Side-chain swaps in a nanobody against mouse Ttpal

The target, mouse alpha-tocopherol transfer protein-like (Ttpal): MSEESDSLRTSPSVASLSENELPLPPPDPPGYVCSLTEDLVTKAREELQEKPEWRLRDVQALRDMVRKEYPYLSTSLDDAFLLRFLRARKFDYDRALQLLVNYHGCRRSWPEVFSNLRPSALKDVLNSGFLTVLPHTDPRGCHVLCIRPDRWIPSNYPITENIRAVYLTLEKLIQSEETQVNGIVILADYKGVSLSKASHFGPFIAKKVIGILQDGFPIRIKAVHIVNEPRIFKGIFAIIKPFLKEKIANRFFLHGSDLNSLHTNLPRNILPKEYGGTAGELDTASWNAVLLASEEDFVKEFCQPMPACDNLLGQPLLPEGLISDAQCDDSMRAMKSQLYSCY

The starting nanobody: QVQLQESGGGLVQPGGSLRLSCAASGFTFSSYEMSWVRQAPGEGREWVSSISSSGSTIYYADSVKGRFTIARDNVKNTLYLLMDSLKSDDTAVYYCARGYDSEGYYGMDVWGQGTQVTVSS

The site on the target included a basic cluster (K90, R220, K222, K247, R251), a loop bearing P139 and R140, a helix carrying K43, E46 and E47, and a stretch around T264 and N265. All structures and outcomes described here were computed, not measured. Numbering is sequential along each chain, without an antibody scheme, and residues below are the nanobody's unless assigned to the target. Each variant was built on and compared with the best design so far, called the reference.

Y59E+Y106E was predicted to diminish binding severely. In the starting design, Y59 in CDR2 hydrogen-bonded to target K43 and lay against target P139 and R140, while Y106 in CDR3 grazed target A223 and N265. The variant could not be placed reliably, so its contacts are unknown, though losing aromatic packing is a plausible cause.

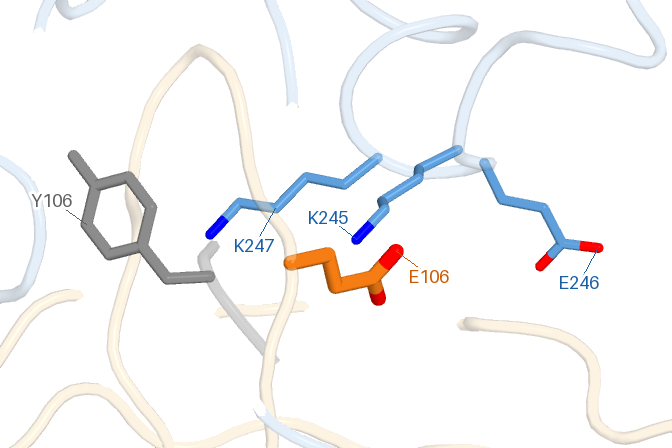
Y106E near target K245, E246 and K247, with the old binder overlaid on the new pose, the old side chain gray, the new one orange and target residues blue. Throughout, dashed lines are the polar contacts of just the one model drawn; a bond that most other predictions lack is treated as absent in the text.

S102E+G104S+Y106F, all in CDR3, gave a slightly poorer predicted binder. Position 102 still had no steady partner. Where G104 had only brushed target R140, serine hydrogen-bonded to target E47 and K222, and F106 settled against target D138, P139, R140 and N265. These apparent gains do not explain the small decline.

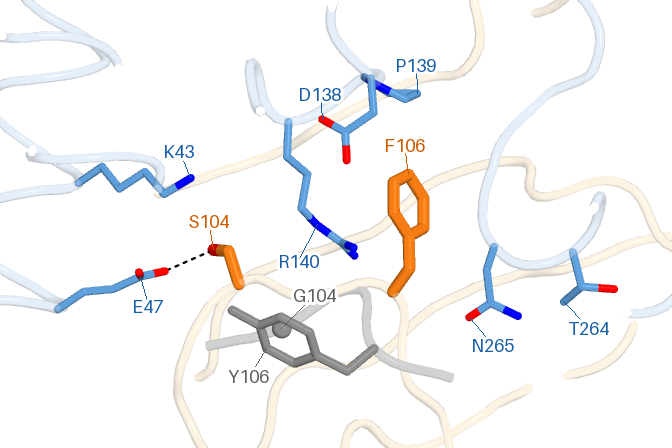
Y106F and G104S with target E47, D138, P139, R140 and N265.

With S102E+E103S+G104D, the modelled interface deteriorated sharply. No dependable pose emerged. E103 had formed salt bridges with target K90, R220 and K222, and acids on either side may have been unable to replace it, although E103S was not tested alone.

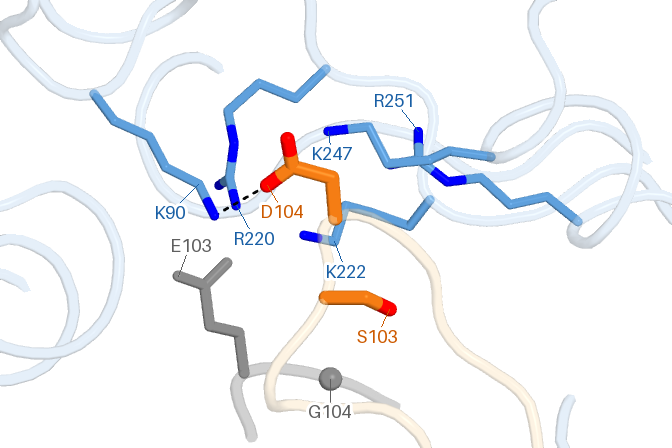
E103S and G104D near target K90, R220 and K222, with the old binder overlaid on the new pose.

R98K+S102E+G104S was expected to enhance affinity slightly, and became the reference. This time E102 formed a salt bridge with target K247, a natural pairing at the basic cluster. S104 again hydrogen-bonded to target E47 and K222, and the retained Y106 reached target L266. Neither residue at 98 made steady contact. The advantage over S102E+G104S+Y106F could reflect K98, Y106 or both.

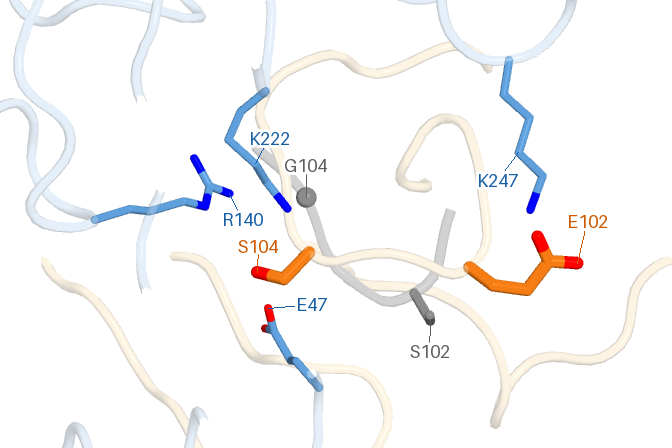
G104S and S102E with target E47, R140, K222 and K247.

K98R+Y105W was a poorer predicted binder. Y105 in CDR3 had rested against target K222, R251 and F253, but tryptophan kept only the first contact. Y106 also lost target L266, and G107 its backbone hydrogen bond to target N265, suggesting that the larger ring displaced the loop. Position 98 remained unengaged, though an indirect effect is possible.

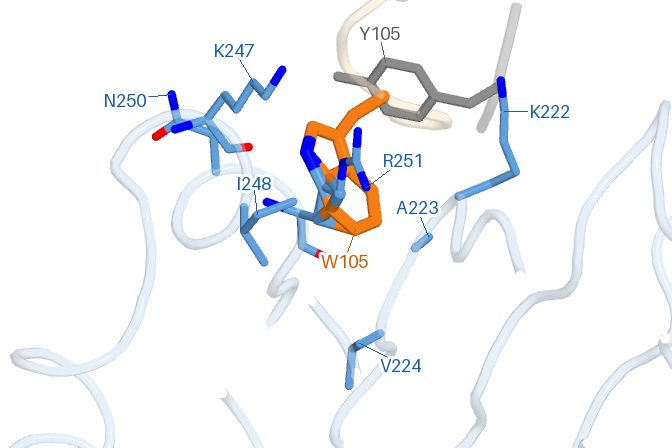
Y105W near target K222, K247 and R251, with the old binder overlaid on the new pose.

E102D+S104T was expected to reduce affinity. The shorter acid kept the salt bridge to target K247, while T104 kept the backbone bond to target K222 but switched its side-chain hydrogen bond from target E47 to K90. Despite new contacts by V37, Y100 and D101, E103 lost its salt bridge to target K90, and Y106 its hydrogen bond to target D138 and packing against target V185. Even conservative swaps can apparently unsettle their neighbours.

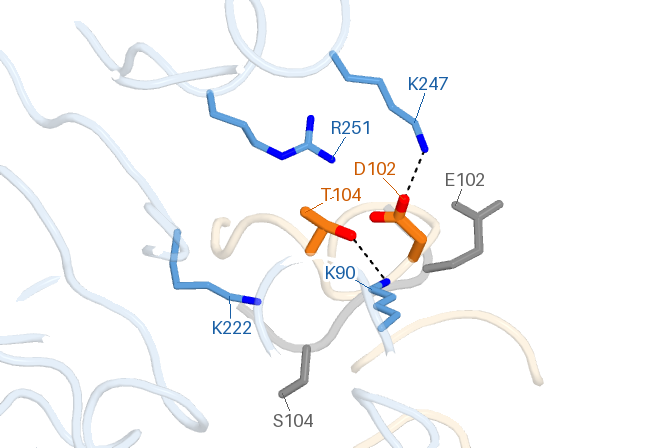
S104T and E102D near target K90, K222 and K247, with the old binder overlaid on the new pose.

The modelled interface also deteriorated with K98R+E102T+S104T. Both threonines merely skimmed target R251, and R98 had no steady partner. The salt bridge from 102 to target K247 and the hydrogen bonds from 104 to target E47 and K222 disappeared, as did Y106's contact with target L266. The lost polar pairings may account for the decline.

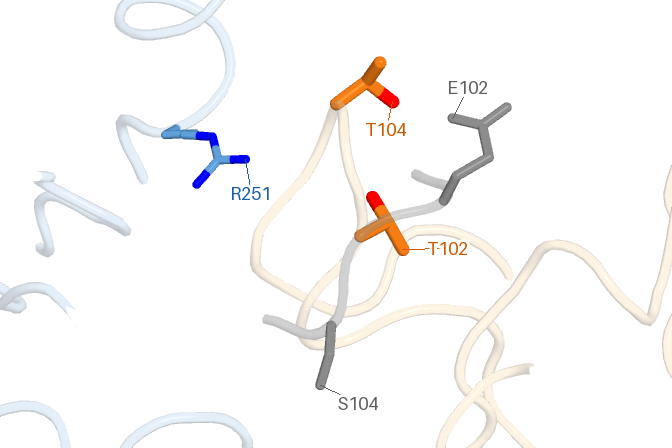
S104T and E102T near target R251, with the old binder overlaid on the new pose.

S50A+S53W, in CDR2, was predicted to boost binding and was carried forward. Alanine gave up serine's hydrogen bond to target R140 for a faint contact, and W53 just reached target E46, where serine had touched nothing steadily. These local changes hardly explain the gain. It may have arisen in CDR3, where E103 packed against target K90 and Y106 exchanged target L266 for C142.

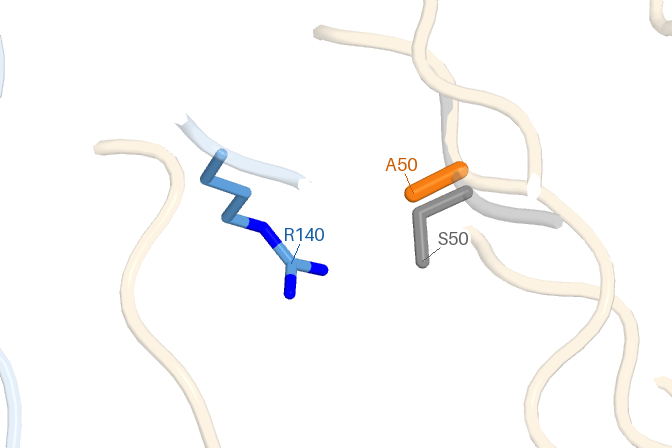
S50A beside target R140.

S104N+Y105V+G107A produced a poorer predicted binder. N104 bonded to the backbone of target K222 and leaned on target R251, but lacked serine's bond to target E47. V105 left target K222 and R251 for R140, and A107 firmed up a marginal contact with target F253. Other contacts came and went, with both recent CDR3 gains lost, so no single swap can be blamed.

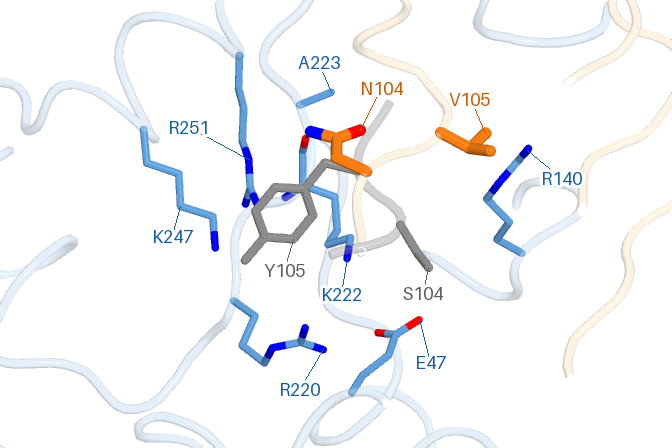
S104N and Y105V with target E47, R140, K222 and R251.

With E33A+W53R+S56G+T57S+I58T, the modelled interface improved, giving a new reference. R53 hydrogen-bonded to the backbone of target E46, and its positive charge may suit that acidic spot. Yet A33 in CDR1 gave up a salt bridge to target R140, and G56 a hydrogen bond to target E46. Position 57 stayed peripheral and 58 unengaged. Meanwhile, framework W47 packed against target R140, and Y105 hydrogen-bonded to target R140 and E47, the latter released by S104. Smaller side chains may have let these aromatics settle differently.

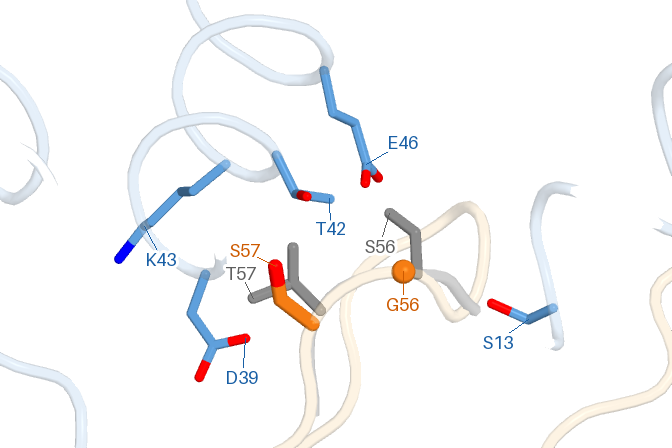
S56G and T57S with target T42, K43 and E46.

A50V+S104T+M108F was expected to enhance affinity, and all three swaps were kept. Glancing contacts became real packing: V50 against target R140, and F108 in CDR3 against target T264 and N265. T104 preserved a hydrogen bond to the backbone of target K222 and added contact with target R251, while W47 gained a backbone bond to target T264. Better filling of space is a likely explanation. S104T had also appeared in two unfavorable variants, so it was no guarantee of a gain.

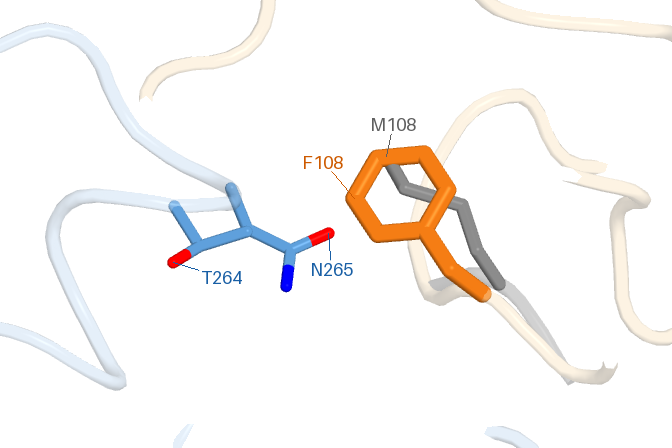
M108F with target T264 and N265.

S52T+R53W+V110Y was predicted to diminish binding greatly. Positions 52 and 53 in CDR2 only grazed target E46 before and after, with T52 also brushing target E47, and position 110 in CDR3 made no steady contact. The losses lay further away. Although Y105 gained packing against target E47, W47 lost its backbone bond to target T264 and its contact with target P267, and T104 came off target R251.

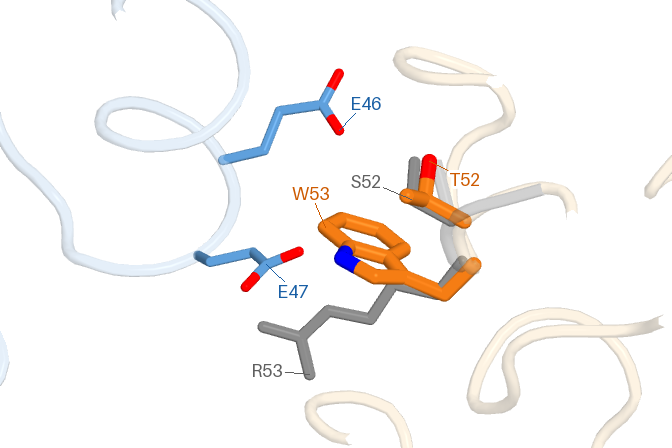
S52T and R53W with target E46 and E47.

A33V+R53W+V110Y was a slightly poorer predicted binder. Positions 33 and 110 still lacked steady partners, and tryptophan touched target E46 as lightly as arginine did in the reference. The contacts leave the decline unexplained.

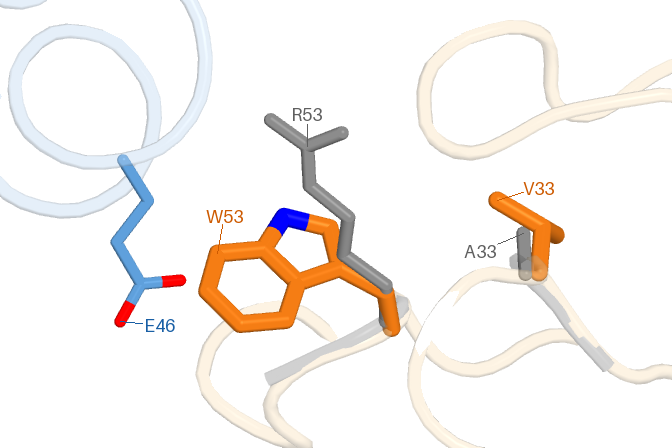
R53W and A33V with target E46.

R53W+V110Y was expected to reduce affinity slightly. Contacts at both positions were unchanged, but E103 came near the like charge of target E47. Comparison with the previous two variants suggests that A33V mattered little, whereas S52T drove the large drop in this background. Threonine's extra methyl group may have distorted CDR2 or shifted the docking.

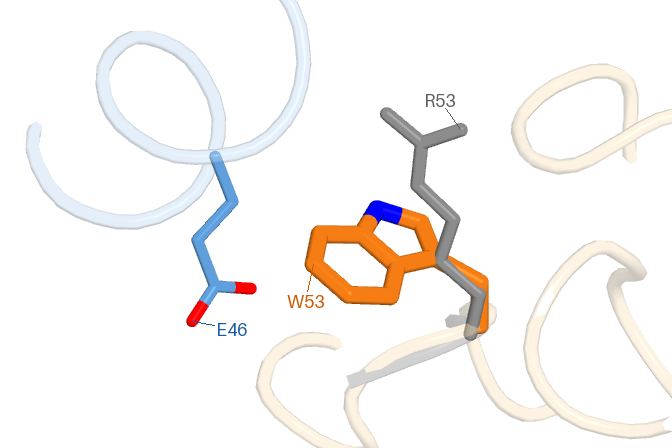
R53W beside target E46.

The best design was therefore the reference established by A50V+S104T+M108F, a far better predicted binder than the start, with a confidently modelled interface. In total it carried E33A+S50V+S53R+S56G+T57S+I58T+R98K+S102E+G104T+M108F.

Its sequence: QVQLQESGGGLVQPGGSLRLSCAASGFTFSSYAMSWVRQAPGEGREWVSVISRSGGSTYYADSVKGRFTIARDNVKNTLYLLMDSLKSDDTAVYYCAKGYDEETYYGFDVWGQGTQVTVSS

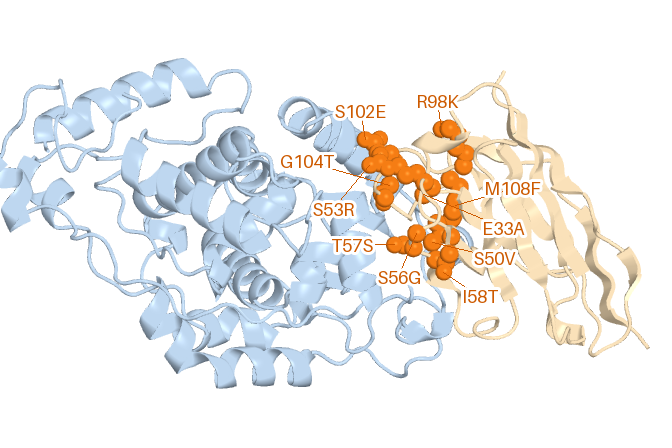
The whole final complex, with the target pale blue, the nanobody pale orange and side chains that differ from the start as orange spheres.

Against this target, the predictions favor a CDR3 that combines acids with aromatics. D101 and especially E103 paired with the basic cluster, with the small, polar T104 alongside. Y100 covered target F253, Y105 bonded to target E47 and R140, and Y106 bonded to target D138 while nestling against target C142, V185 and L266. They also favor nonpolar packing around target R140, from W47, V50 and Y59, and around target T264, from F108 and W111. Hydrogen bonds from R45, S54, Y59, D62 and the G107 backbone completed the interface.

The predictions most clearly disfavor threonine in place of S52. They also argue against removing the acid at 103, putting acids at 59 and 106, or replacing Y105 with tryptophan or valine, although those swaps were only tried alongside others.